Side-chain changes in a minibinder against a PanZ family protein

The target was an acetyl-CoA sensor PanZ family protein from Saccharospirillum.

Target sequence: MPVTLDLLSRTPLSDLPETDAPDLARLAQDMRACPCYQSAWIAWQASAPGVRLHAARFNGRIVGVAFVEGDCVLSLGVRALTRGRGVGRRMVSVLAQQYPLRLSAQIHPELATFVSACLTSLADRK

Starting binder sequence: MEKEVLAYVALYEEIKNGGSQPMAKERTFVDMFVDLYAAAKRAGDKETVKLLSDYFDLFMELIFQ

The predicted pose of the binder on its target:
Amino acid sequence: MPVTLDLLSRTPLSDLPETDAPDLARLAQDMRACPCYQSAWIAWQASAPGVRLHAARFNGRIVGVAFVEGDCVLSLGVRALTRGRGVGRRMVSVLAQQYPLRLSAQIHPELATFVSACLTSLADRK
Amino acid sequence: MEKEVLAYVALYEEIKNGGSQPMAKERTFVDMFVDLYAAAKRAGDKETVKLLSDYFDLFMELIFQ
């Protein structure tokens, strides 16, 4: 997958590029049922120290987001229309190259299972 | 655009007050944000972009409850 990750500067929603804020709004809607995603978003917007947003992009458009604090994955979201294309697995792979990833105690169990499976798969490929 | 922005704000207040069909109204609110934000950015209307964004932030806090 030619999916890239970039760190979004901590910027008010009003200052984002014309397509980024709409993409993030749609992603938030797709993740409506995930409380840990919503909590991480609010912490990032409130400038909580060390909370970072990594945007997964495909052809310039945001298709996923990972919230990370230190080495800790707080939440991860992938656009509903792009699920099943390996975006989430690619995001974990790229982040694991940058950080010795761990999972937040507050992370949603299904997401924790997904991230753990990705990390195990990466370790097996050595 | 003024009328559409007023409708967007009114929809936020309607959602906040807990009326009927909350999931449909939430989807409509996001649809309106997407369309109005892009249009306001293209028009260089920074005041409208900020208003839309401030209410979207409030909306996000609201639906977390």

All structures and binding effects described here were computed, and experiments would be needed to confirm them.

The first candidate made the changes F56Y/E61W in the starting binder, which served as the reference until outperformed. Predicted binding was greatly reduced, with no reliable pose. In binder helix 3, Phe56 had rested on target Leu13 and Ala25, while Glu61 only grazed target Ile42. A hydroxyl may be costly on that nonpolar patch, but the bulky tryptophan could also have contributed.

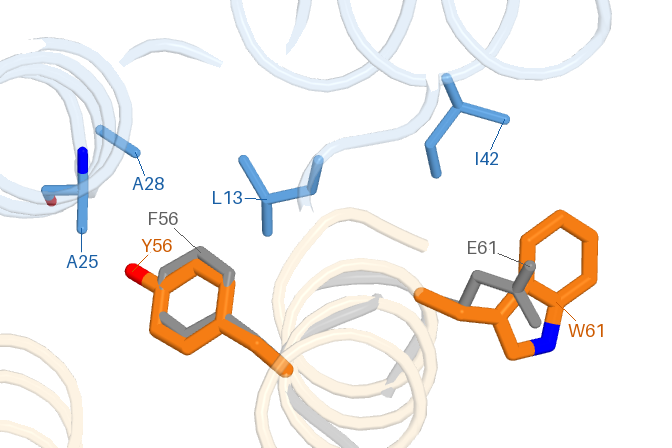
F56Y/E61W overlaid on the reference pose near target Leu13, Ala25 and Ile42, with old side chains gray, new ones orange and target residues blue. These views use one predicted model apiece and draw its polar contacts as dashes; a bond that most other predictions lack is treated as absent in the text.

Y37Q/K41Q, in helix 2, came out far behind in the prediction. Binder Tyr37 had hydrogen-bonded to the target backbone at Leu13 and Leu16 and covered Glu18, Ala21 and Pro22. Binder Lys41 had bonded to the backbone of target Ser14 and Leu16. Glutamine can donate hydrogen bonds but offers neither a ring nor a charge, perhaps explaining why no convincing complex emerged.

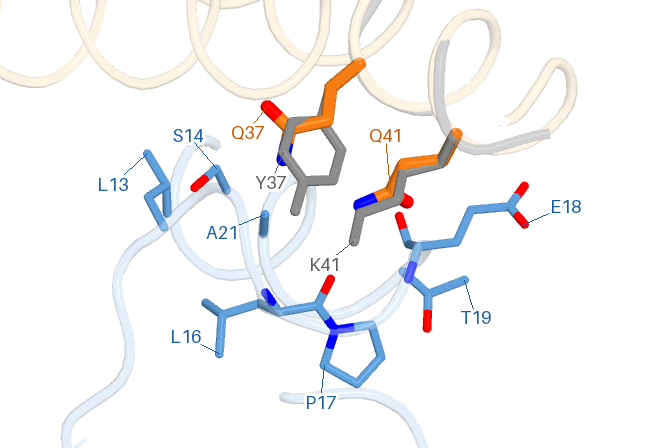
Y37Q/K41Q overlaid on the reference pose beside target Leu13, Ser14, Leu16 and Glu18.

With V34I, predicted affinity decreased sharply. Binder Val34 had sat against target Pro22 and Arg26, and the isoleucine variant could not be placed with confidence. Since isoleucine is only a methylene group larger, the result suggested very little spare room against this target helix.

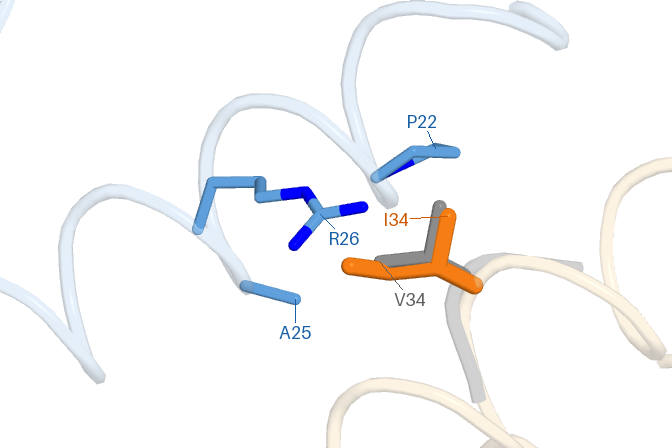
V34I with target Pro22, Ala25 and Arg26.

R42Y was strongly disfavored by the calculation. Binder Arg42 had lain against target Glu18 and formed a salt bridge with it. Tyrosine cannot supply the positive charge, a plausible cause of the loss, although the new pose was too uncertain to interpret.

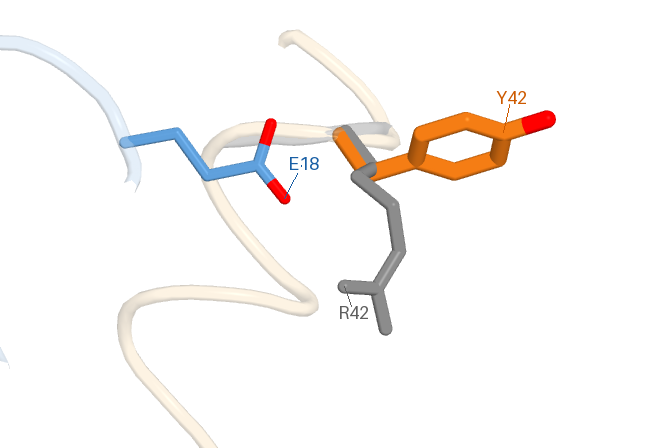
R42Y overlaid on the reference pose next to target Glu18.

F64W improved predicted binding and became the reference. In the binder's C-terminal loop, Phe64 had touched target Gln38 and Ile42. Tryptophan kept those partners and also reached Ala28, Tyr37 and Trp41 of the target, so its larger ring probably buried more surface in this setting.

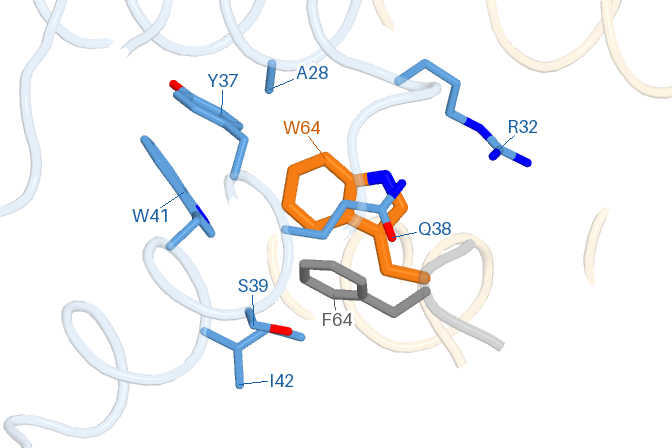
F64W among target Ala28, Tyr37, Gln38, Trp41 and Ile42.

For D31K/Y37Q, predicted binding fell steeply, and no dependable pose remained. Binder Asp31 had formed a salt bridge with target Arg26, which lysine would be expected to repel. The ring of binder Tyr37 was removed as well, so neither change could be blamed alone.

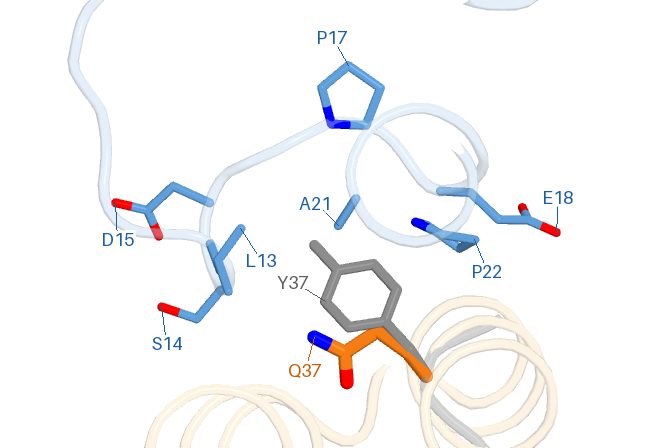
Y37Q overlaid on the reference pose near target Leu13, Glu18, Ala21 and Pro22.

The calculation heavily disfavored V34W/K41Y, leaving the binding mode unresolved. Tryptophan probably crowded target Pro22 and Arg26, where even isoleucine had been poorly tolerated. Tyrosine also removed the charged amine that binder Lys41 had offered to the target backbone.

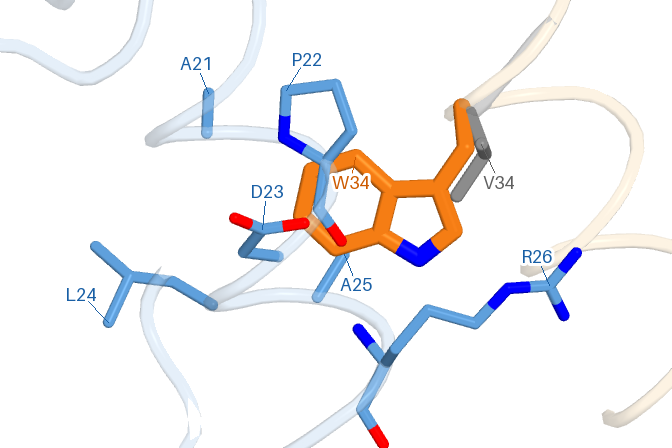
V34W overlaid on the reference pose against target Pro22, Ala25 and Arg26.

D57N/L62I came out ahead in the prediction and was carried forward. Binder Asp57 had only brushed target Leu13, whereas Asn57 hydrogen-bonded to target Trp41 and Gln45. An amide can both donate and accept, which may suit that pair. Binder Ile62 made only marginal contact with target Gln38, so Asn57 seemed the likelier contributor, though it was not tested alone. Nearby, target Trp41 and Ile42 lost contact with binder Trp64 and met binder Phe56 and Glu61, respectively.

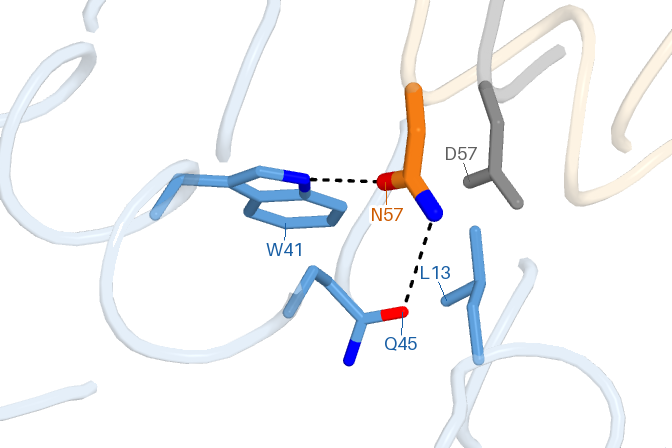
D57N with target Leu13, Trp41 and Gln45.

E61A/W64V left predicted binding essentially unchanged and was not kept. Binder Glu61 had touched target Ile42 and made a backbone hydrogen bond to Gln38, while alanine scarcely reached Ile42. Binder Trp64 had by now shifted onto target Met31, Arg32, Ala33 and Gln38; valine instead met Gln38, Ser39 and Ile42. New packing of binder Ile63 against target Arg32 and Gln38 may have offset the losses.

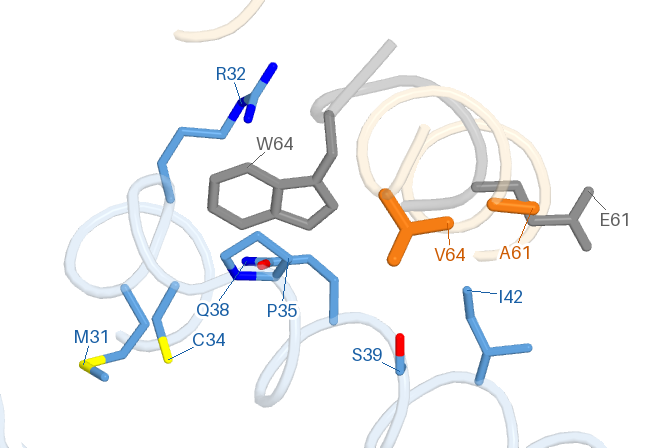
E61A/W64V near target Met31, Arg32, Gln38, Ser39 and Ile42.

Predicted affinity decreased greatly with V30S/K41F, which gave no trustworthy pose. Binder Val30 had nestled against target Ala25 and Gln29, and serine offers less nonpolar surface there. Phenylalanine cannot reproduce the hydrogen bonds from binder Lys41 to the target backbone. Either loss could have mattered.

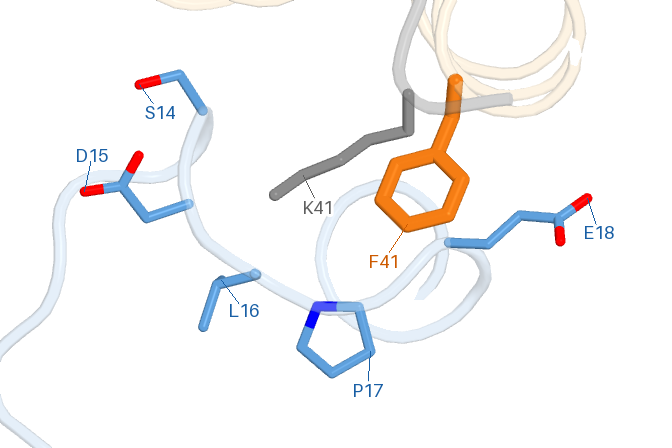
K41F beside target Ser14, Leu16 and Glu18.

Y37F was about level in the prediction, and the reference kept its tyrosine. The hydrogen bonds to the backbone of target Leu13 and Leu16 disappeared, but the ring stayed on Ala21 and Pro22 and also touched Glu18. The ring thus appeared more important than the hydroxyl, consistent with the poor showing of both candidates containing Y37Q.

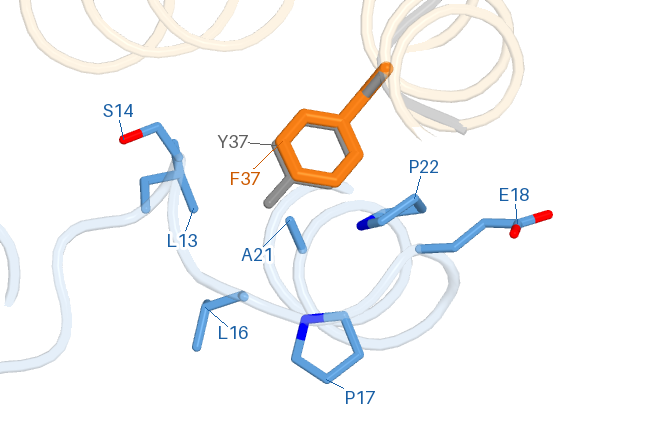
Y37F with target Leu13, Leu16, Glu18, Ala21 and Pro22.

R42L/F56Y reduced predicted binding. Binder Leu42 still touched target Glu18 but could not form the salt bridge. Binder Tyr56 stayed on target Leu13 and Ala25 while losing Trp41, and binder Asn57 lost its hydrogen bond to that same tryptophan. The missing charge and the disturbed helix 3 contacts were both plausible causes.

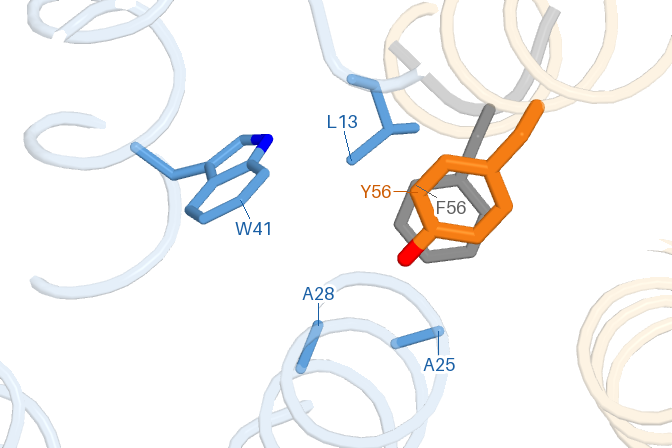
F56Y among target Leu13, Ala25, Ala28 and Trp41.

With W64L, predicted affinity held roughly steady, so the reference stood. Leucine kept target Gln38 and exchanged Met31, Arg32 and Ala33 for Pro35 and Ile42, while binder Ile63 settled against target Arg32 and Gln38. The binder's tail apparently had several comparable ways to lie on this surface.

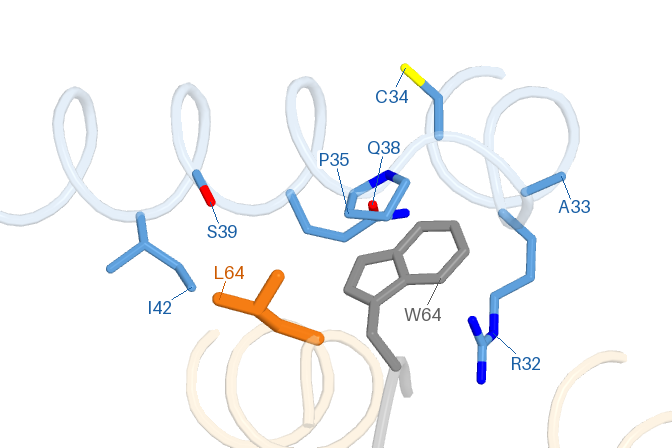
W64L near target Arg32, Pro35, Gln38 and Ile42.

F56M/E61I fell far behind in the prediction. Binder Met56 retained target Leu13 and Ala25 but not Trp41, and binder Ile61 made no lasting contact. Binder Asn57 again lost its bond to target Trp41 and its packing against Gln45. Although binder Trp64 regained target Tyr37 and Trp41, this seemingly could not compensate for the losses along helix 3.

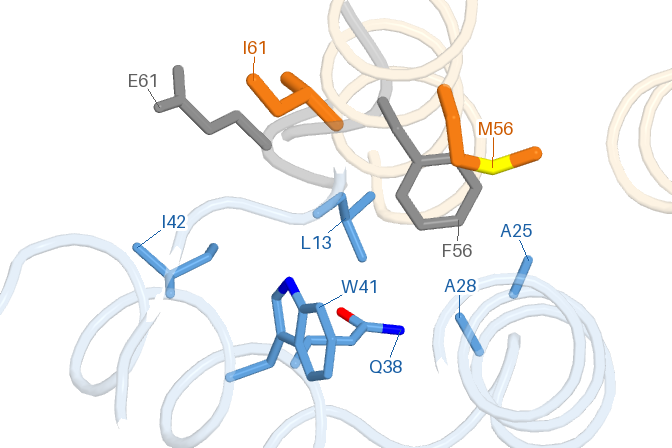
F56M/E61I with target Leu13, Ala25, Gln38, Trp41 and Ile42.

For V34N/R42K, predicted binding was much reduced and the pose was indeterminate. Asparagine put a polar amide where binder Val34 had fitted against target Pro22 and Arg26. Lysine preserved the charge facing target Glu18, making position 34 the stronger suspect.

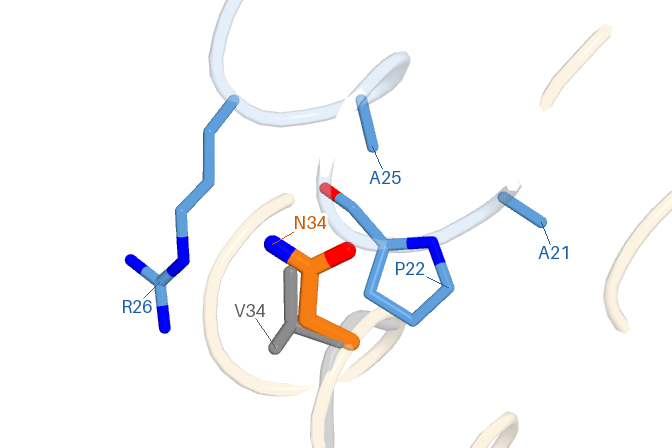
V34N overlaid on the reference pose near target Ala21, Pro22, Ala25 and Arg26.

V49I made no appreciable difference to predicted affinity and was not retained. Both side chains leaned on target Ser14. The same substitution had been very costly at binder position 34, so this helix 3 site presumably had more room.

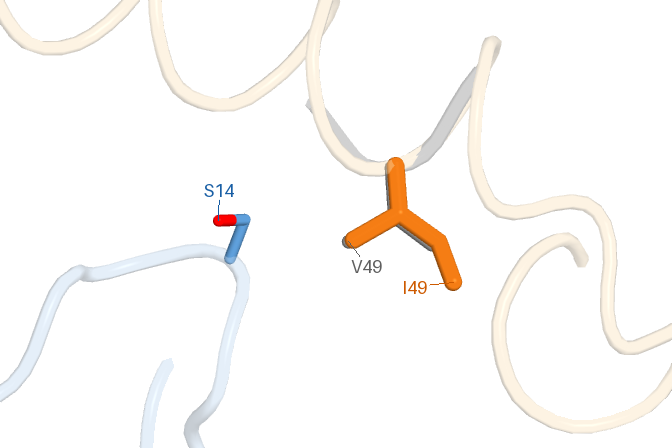
V49I next to target Ser14.

V34F/F56W brought a large decrease in predicted affinity, and no credible complex was obtained. Both changes enlarged binder side chains that already met the target, Val34 at Pro22 and Arg26, and Phe56 at Leu13, Ala25 and Trp41. Crowding at either site was a reasonable explanation.

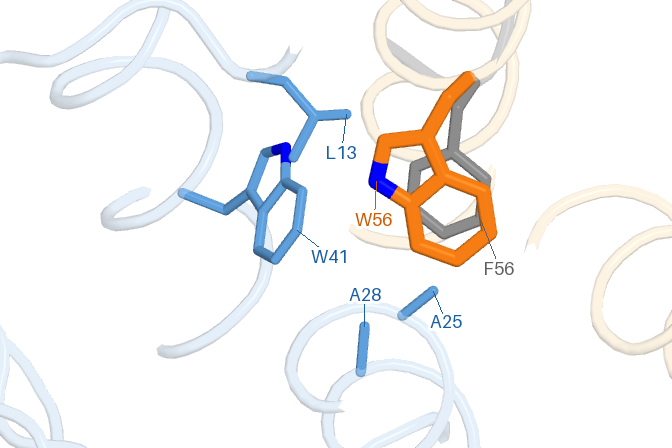
F56W overlaid on the reference pose among target Leu13, Ala25, Ala28 and Trp41.

I63P/W64G was favored by the calculation and became the reference. Binder Pro63, like isoleucine before it, only skimmed target Arg32 and Gln38. Gly64 gave up the tryptophan's packing but made a backbone hydrogen bond to target Gln38. Binder Ile62 gained backbone hydrogen bonds to target Arg32 and Gln38, and binder Phe59 came against that arginine. Proline restricts the chain while glycine permits unusual turns, so together they may have brought the tail's backbone into bonding position.

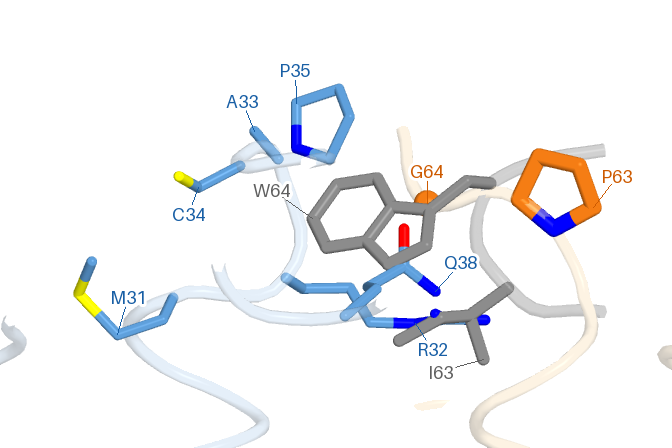
I63P/W64G near target Met31, Arg32, Ala33 and Gln38.

After V30M/R42K, predicted binding was about the same, and neither change was adopted. Binder Lys42 maintained the salt bridge to target Glu18, supporting the idea that charge mattered there. Binder Met30 kept target Gln29 but lost Ala25, and binder Asp31 lost its salt bridge to target Arg26. The contacts did not explain why these losses cost so little.

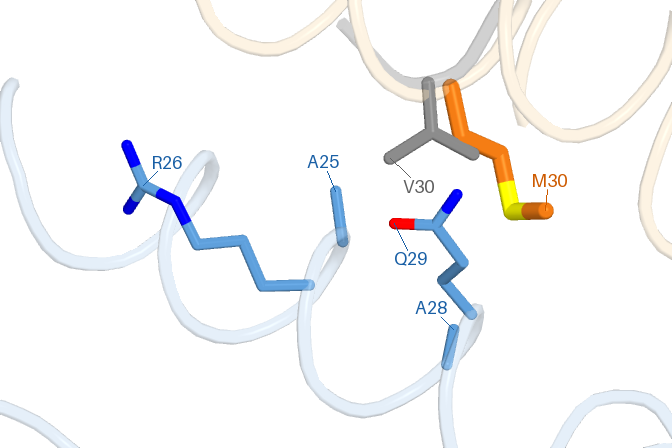
V30M with target Ala25, Arg26 and Gln29.

The best design overall therefore carried D57N/L62I/I63P/F64G relative to the start. It came out far ahead of the starting binder in the prediction, with a confidently modelled interface.

Final binder sequence: MEKEVLAYVALYEEIKNGGSQPMAKERTFVDMFVDLYAAAKRAGDKETVKLLSDYFNLFMEIPGQ

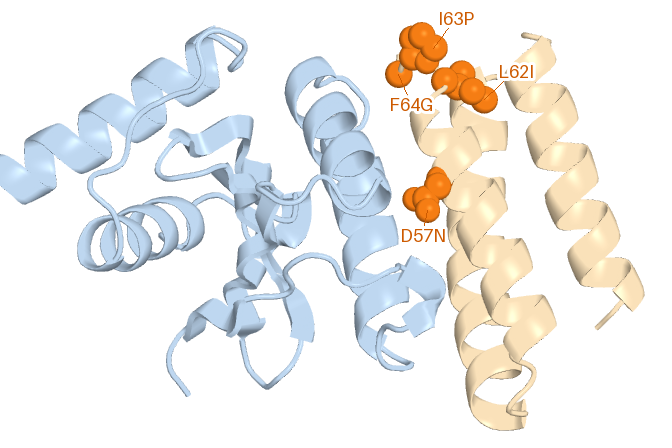
The final complex, with the target pale blue, the binder pale orange and side chains that differ from the start as orange spheres.

On binder helix 2, the predictions favored a compact valine at 34 against target Pro22 and Arg26, an aromatic ring at 37 over target Ala21 and Pro22, and a positive charge at 42 facing target Glu18. They were also consistent with keeping Lys41 to bond with the target backbone, although it was never changed alone. Binder Glu26, Phe33, Ser53 and Met60 sat in the interface as well but were not varied.

On helix 3, the favored combination was Phe56 against target Leu13, Ala25 and Trp41, with a neutral amide at 57 bonding to target Trp41 and Gln45. The tail accepted several nonpolar side chains at 64 but did best with Pro63 and Gly64, making backbone hydrogen bonds to target Arg32 and Gln38. The clearest things to avoid in the predictions were extra bulk at binder position 34 and an uncharged ring at 42. Paired changes also argued against a polar residue at 34, losing the ring at 37, and replacing Lys41 or Phe56.